Engineer: The target is a Streptomyces SMI1/KNR4 family protein: MTTNYVDRVVSMLGPSGNSHADPAAWQTLENELGVELPGEYKTLVDLYGPLLLNQHLFIKHPATERRNLGAWIQSTVTAFRRSRLQGPEGEIRFGGPDGLVPLSSTDRGEYVFGVHDRNGEGWTLMACDGDEPDFFEYHMGYAEWLYRYLIGESMFGPETEVFYPGPVVMESMPVSETDEMRVLHGPDRGM

The starting design is a 64-residue minibinder: SSVPEQLDEIARENADDPNKVVFKAVKLALAIGDYYDDPELLERLLDEVFDNPLFRAAHEYIRQ

A model of the two together, with the target as the first chain:
Amino acid sequence: MTTNYVDRVVSMLGPSGNSHADPAAWQTLENELGVELPGEYKTLVDLYGPLLLNQHLFIKHPATERRNLGAWIQSTVTAFRRSRLQGPEGEIRFGGPDGLVPLSSTDRGEYVFGVHDRNGEGWTLMACDGDEPDFFEYHMGYAEWLYRYLIGESMFGPETEVFYPGPVVMESMPVSETDEMRVLHGPDRGM
Amino acid sequence: SSVPEQLDEIARENADDPNKVVFKAVKLALAIGDYYDDPELLERLLDEVFDNPLFRAAHEYIRQ
């Protein structure tokens, strides 16, 4: 029996008010990356992005003029490649198809990346905290990772839990110059 | 404090760890660029990071 973590996240956030879903935008982004992104990630991004969760976690969308996921991934990959950041096995690779692909970030410099397994095992996640240059592997999909983050588990490495009690606070980020930010509250979640 | 002041502080506080110096400086630039949703600002900030002598020295060290 497989737990449906997309449904668990949706239950916590409530009905989506956003509708930016655009299969052509995803196809363009995936062609540029050279890799197909995780289905769970695309589903949640289409439902809620662009979004700021609890004034902490940013989610972008590939179809919007502002808060554009493709532009953000490219900028982030370029920045980390310039840094020549070193891990235990040498220079860390960023960008698809073989490297760490940025999926989300926070206002504290925390990142979660996807790593595509070319042997067909799908995706695993790598996250880093805001302070140390350490990366931590999470053997789970993005929806499970996000659910655990929302309930206060340590999802950017050890001792990184951040918990915001009460309904999840969501800021629907403006997607154009004439758009307005909207603050939304998820349903009561008993926490 | 200003971006140059924050960069100087990062370099001083982490002088023994070139990887961390570069890591934190790049993430500062990314955080600012993302806050303003401004890729041109981000590029300018990254140029300031990599042109700063303290970060250039750290960056050169880790490339070996």

How does it sit?

Analyst: All structures and outcomes here are computed predictions, not measurements. The binder's second helix lays Phe23, Val26, Lys27 and Leu30 around target Phe80. Binder Lys20 and Lys24 meet the target's acidic Asp131–Glu132 loop, while Asp34 and Asp37, at the helix's other end, reach target Arg67. The third and fourth helices lie beside the target stretch from Ala79 to Arg84.

Engineer: What's the effect of H59F on binding?

Analyst: Neutral, as predicted. Binder His59 hydrogen-bonds to the backbone of target Arg82 and rests against Arg84, whereas phenylalanine finds no lasting contact. Those interactions appear dispensable, and the start remains the working design.

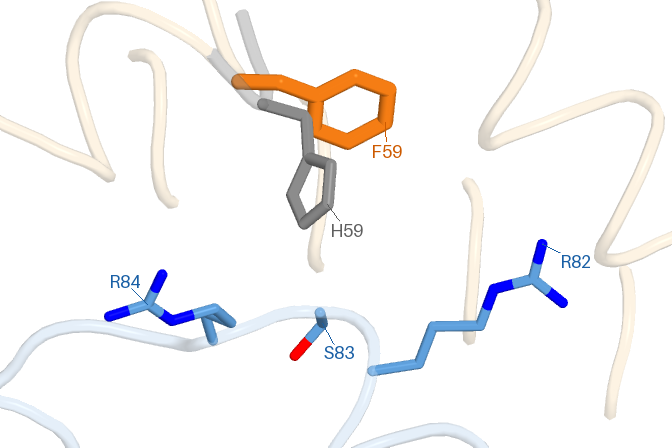
H59F near target Arg82, Ser83 and Arg84, with the old side chain gray, the new one orange and target residues blue. Dashes in these pictures mark polar contacts in a single prediction; a bond that most other predictions lack is treated as absent in the text.

Engineer: Predict the consequence of L30S for target engagement.

Analyst: Probably much weaker engagement. Binder Leu30 covers target Thr76, Ala79 and Phe80, while serine only grazes Ala79 and Tyr111. A small polar side chain likely leaves this largely nonpolar patch unfilled.

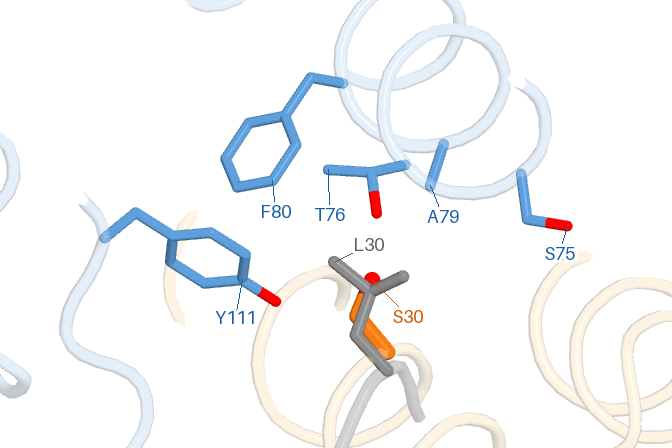
L30S beside target Thr76, Ala79, Phe80 and Tyr111.

Engineer: How does the V26Y variant compare with the working design in affinity?

Analyst: It is predicted to fall far short. Binder Val26 fits against target Ala79 and Phe80, but tyrosine lies against Arg82 and Ser83 instead. Binder Asn19 also loses target Gln86, and binder Lys20 its salt bridge to target Asp131. The ring seems too bulky for valine's place.

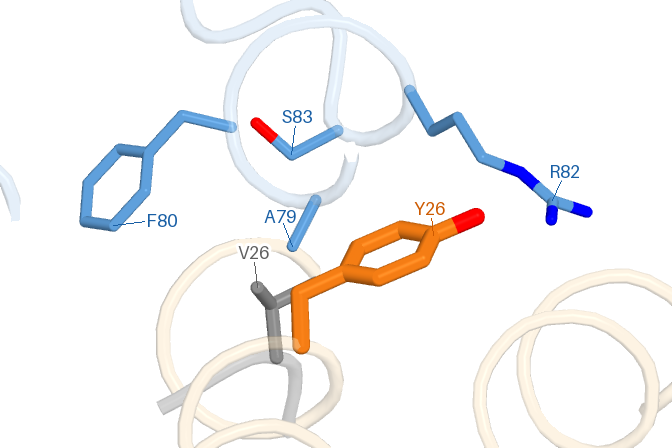
V26Y beside target Ala79, Phe80, Arg82 and Ser83.

Engineer: Any binding benefit from L30F?

Analyst: None. It's a large predicted liability. Phenylalanine keeps target Ala79 and Phe80 but trades Thr76 for Tyr111, and contacts shift at binder Lys20 and Phe23. Since serine also fares badly, the site probably needs leucine's shape as well as its nonpolar character.

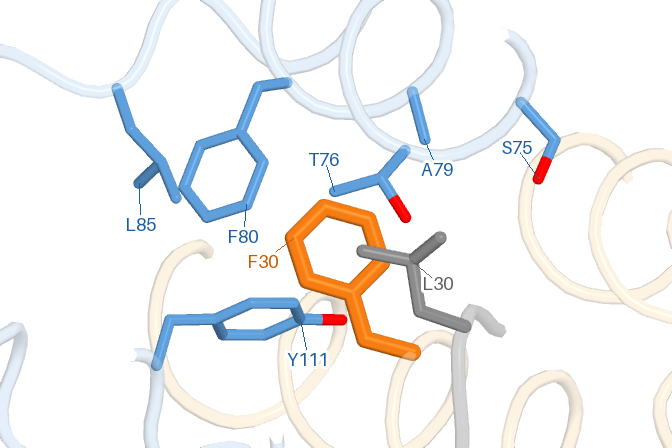
L30F beside target Thr76, Ala79, Phe80 and Tyr111.

Engineer: What's the effect of K27V on binding?

Analyst: Positive, in the prediction. Binder Lys27 lies along target Phe80 and Tyr111 and hydrogen-bonds to the backbones of Gly109, Asp129 and Gly130. Valine gives up those bonds and touches Phe80 and Gly109, while binder Phe23 gains target Gly130 and Asp131 and loses Phe135. Perhaps burying lysine's charge costs more than its bonds repay. K27V enters the working design.

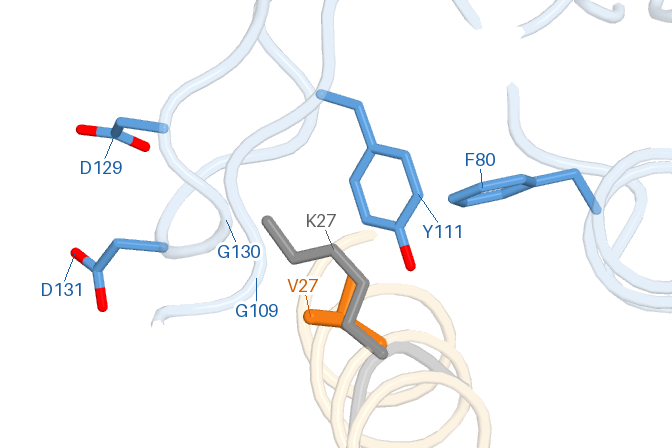
K27V among target Phe80, Gly109, Tyr111, Asp129 and Gly130.

Engineer: Predict what F23M+L42Y does to engagement.

Analyst: Probably weaker engagement. Like binder Phe23, methionine reaches target Phe80, Leu85, Cys128 and Gly130, but it misses Asp131, Glu132 and Pro133. Binder residue 42 touches target Ser75 as either leucine or tyrosine. Losing the broad ring at 23 is a plausible cause, though neither edit is tested alone.

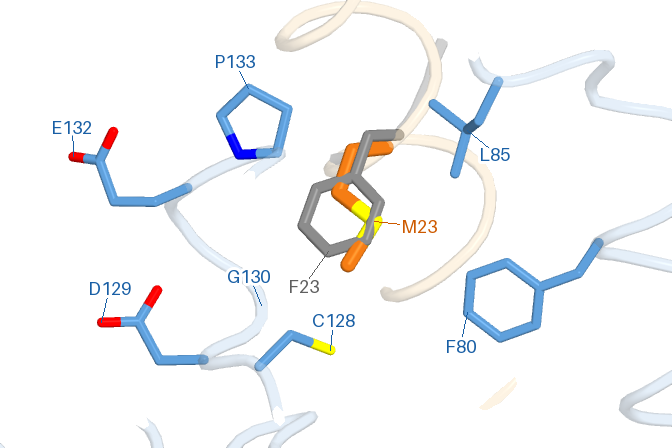
F23M among target Phe80, Leu85, Cys128, Glu132 and Pro133.

Engineer: How does D34N compare with the working design?

Analyst: It matches closely in predicted affinity. Binder Asp34's salt bridge to target Lys60 becomes a hydrogen bond, and its backbone bond to target Arg67 persists. A neutral polar group apparently suffices, but without a gain, Asp34 stays.

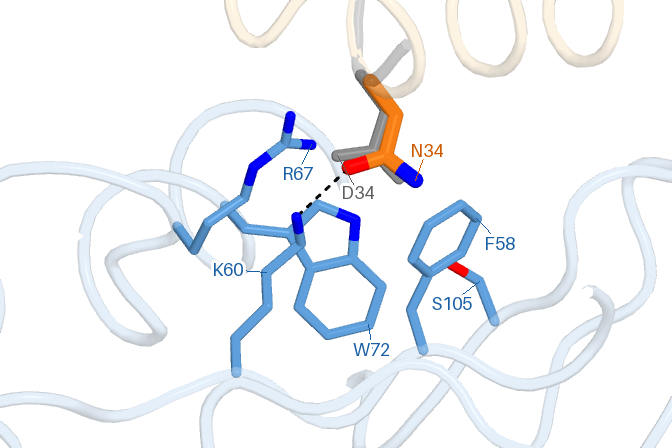
D34N near target Phe58, Lys60, Arg67 and Trp72.

Engineer: Any binding benefit from A31G+R63L?

Analyst: Yes, a predicted benefit. Binder Arg63 puts a positive charge beside target Arg84, and leucine keeps the contact without that repulsion. Binder His59 gains a hydrogen bond to the backbone of target Ser83. Neither alanine nor glycine at binder position 31 steadily touches the target. Charge relief may explain the gain, but the credit can't be assigned. Both edits carry forward.

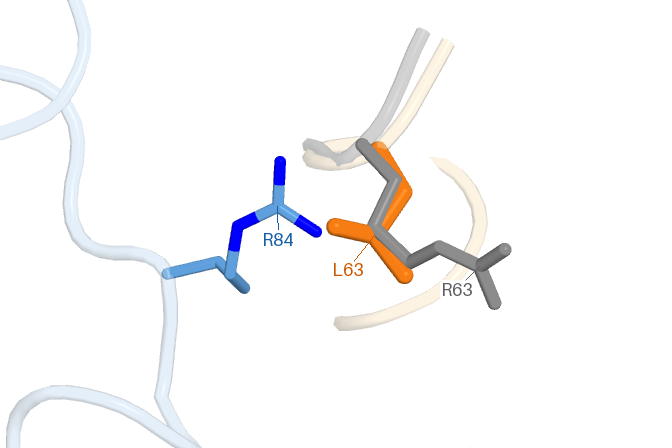
R63L beside target Arg84.

Engineer: How does K20R affect binding?

Analyst: Neutral, as modelled. Arginine preserves binder Lys20's salt bridge to target Glu132 and its contact with Pro133. Either positive side chain seems to suit this acidic loop, and Lys20 remains.

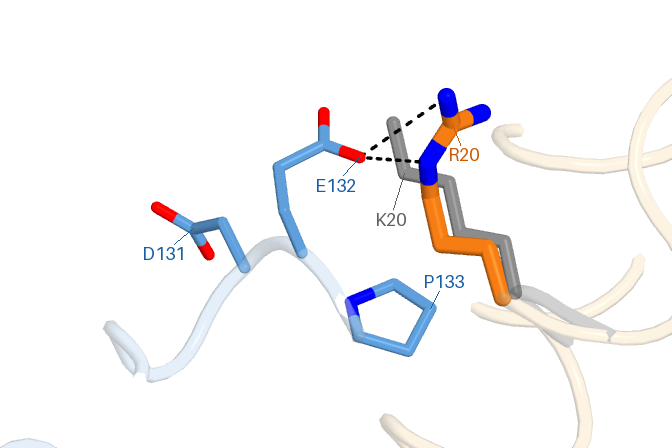
K20R beside target Asp131, Glu132 and Pro133.

Engineer: Predict the consequence of I62N for engagement.

Analyst: Probably no change. Binder Ile62 only brushes target Arg84 and Gln86. Asparagine settles against Gln86, while binder His59 loses its bond to target Ser83. This edge position looks tolerant, and the edit isn't kept.

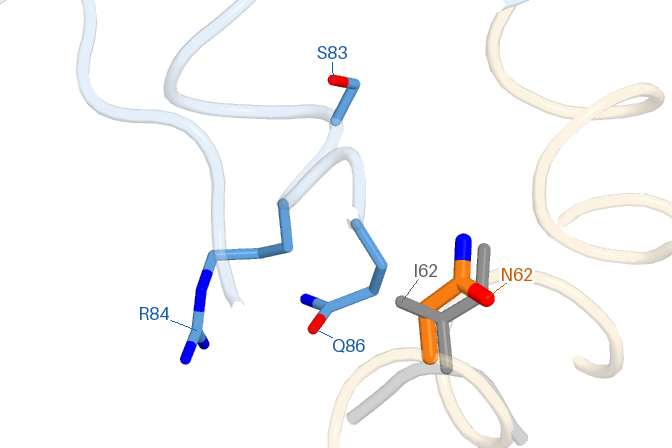
I62N near target Ser83, Arg84 and Gln86.

Engineer: Where does V26Y+V27S stand against the working design?

Analyst: Far below it in predicted affinity. Both binder valines touch target Phe80, and neither replacement does. Tyrosine meets target Ala79, Arg82 and Ser83, while serine skims Gly109 and Tyr111. Binder Lys20 also switches its salt bridge from target Glu132 to Asp131. V26Y alone is already very costly in the starting design, so serine's share is unclear.

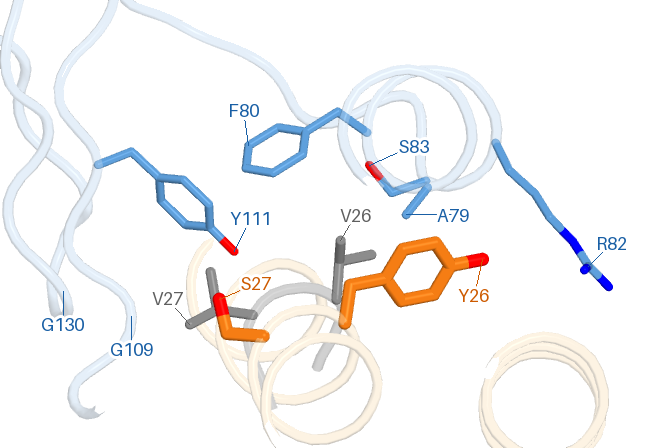
V26Y+V27S near target Ala79, Phe80, Arg82, Ser83, Gly109 and Tyr111.

Engineer: Any binding benefit from Y61E?

Analyst: Yes, a computed one. Neither tyrosine nor glutamate at binder position 61 holds a target contact, and binder His59 loses its bond to the backbone of target Arg82. The contacts don't explain this gain. Y61E joins the working design.

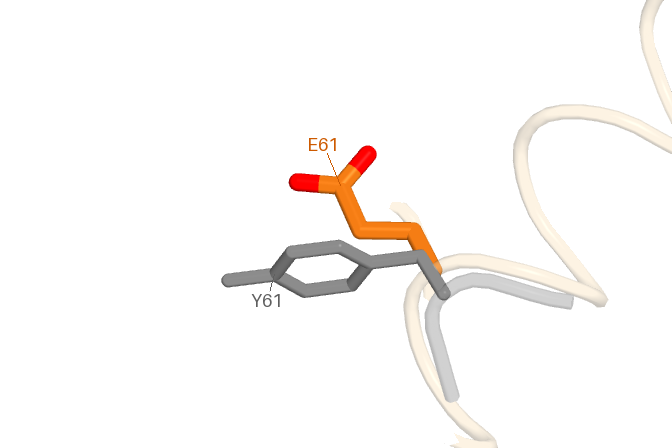
Y61E, with no target residue near enough to draw.

Engineer: What's the effect of D37Q on binding?

Analyst: Negative, by prediction. Like binder Asp37, glutamine rests against target Arg67 and bonds to its backbone, but binder Asp34 loses its own backbone bond to that arginine. That loss, or removing a negative charge near a positive side chain, may be responsible.

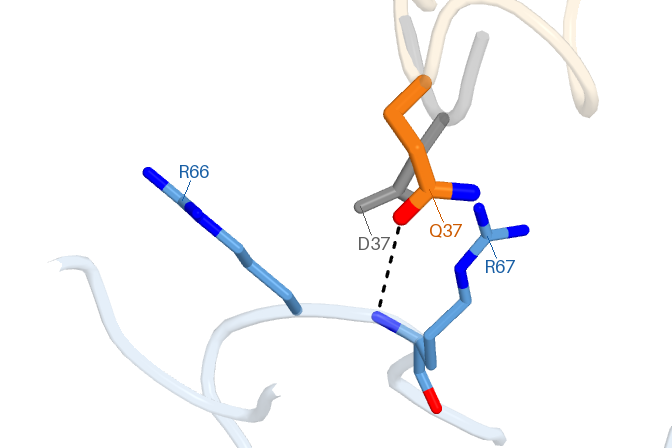
D37Q beside target Arg66 and Arg67.

Engineer: Predict how L63E changes engagement.

Analyst: Probably weaker engagement. Binder Leu63's packing against target Arg84 gives way to a salt bridge. Binder His59 regains its bond to target Arg82, while binder Val27 loses a contact with target Tyr111 present in the working design. Exposed salt bridges compete with water, so nonpolar contact may be worth more here.

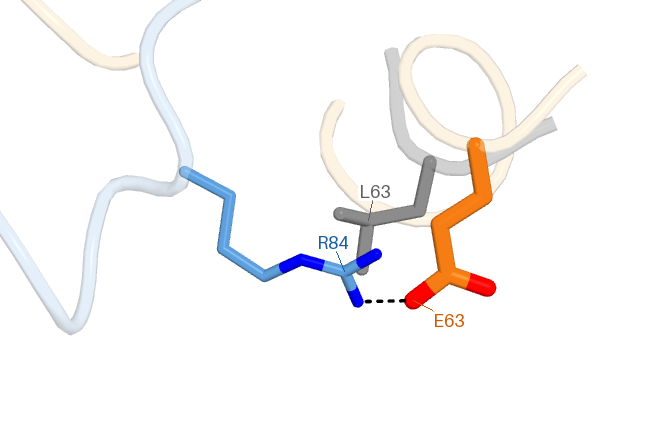
L63E beside target Arg84.

Engineer: How does K20Y+L46K compare with the working design in affinity?

Analyst: It is predicted to fall far short. The edits remove the charge that pairs binder Lys20 with target Glu132, and add one where binder Leu46 meets target Ala79. Either could hurt, but the variant can't be placed reliably on the target, so its contacts are unknown.

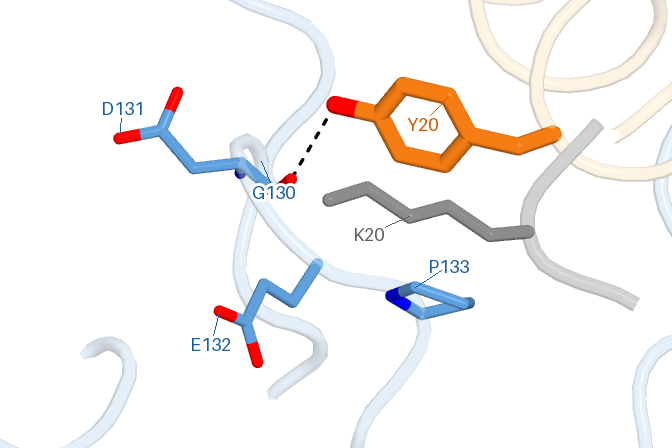
K20Y with target Gly130, Asp131, Glu132 and Pro133.

Engineer: Which design is best overall?

Analyst: The one carrying K27V+A31G+Y61E+R63L, which has a confidently modelled interface and is predicted to bind far better than the start: SSVPEQLDEIARENADDPNKVVFKAVVLALGIGDYYDDPELLERLLDEVFDNPLFRAAHEEILQ

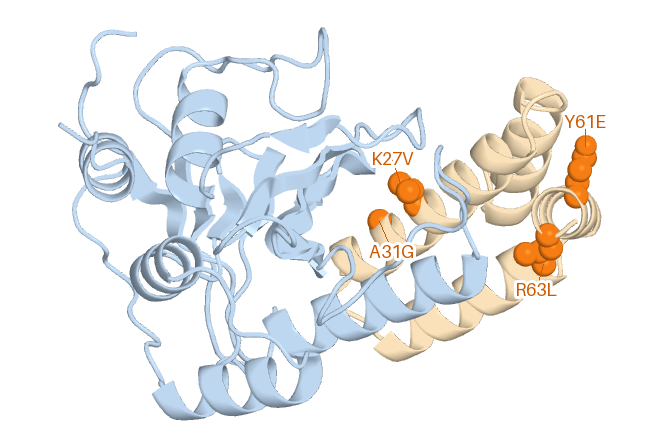
The final complex, with the target pale blue, the binder pale orange and side chains that differ from the start as orange spheres.

Engineer: What does this target want from a binder?

Analyst: The predictions favor a closely fitted nonpolar face around target Phe80. On the binder, that means aromatic Phe23, compact Val26 and Leu30, and valine rather than lysine at 27. They strongly disfavor tyrosine at 26 and either serine or phenylalanine at 30.

Around that core, they favor binder Asp37 beside target Arg67, and leucine at binder position 63 against target Arg84, even over a salt bridge. Binder position 20 takes lysine or arginine toward target Glu132, and position 34 takes aspartate or asparagine toward target Lys60. Removing the charge at 20 while putting lysine in place of binder Leu46 is a combination to avoid. Binder positions 59 and 62 tolerate the edits tried, and glutamate is favored at 61 despite making no steady contact.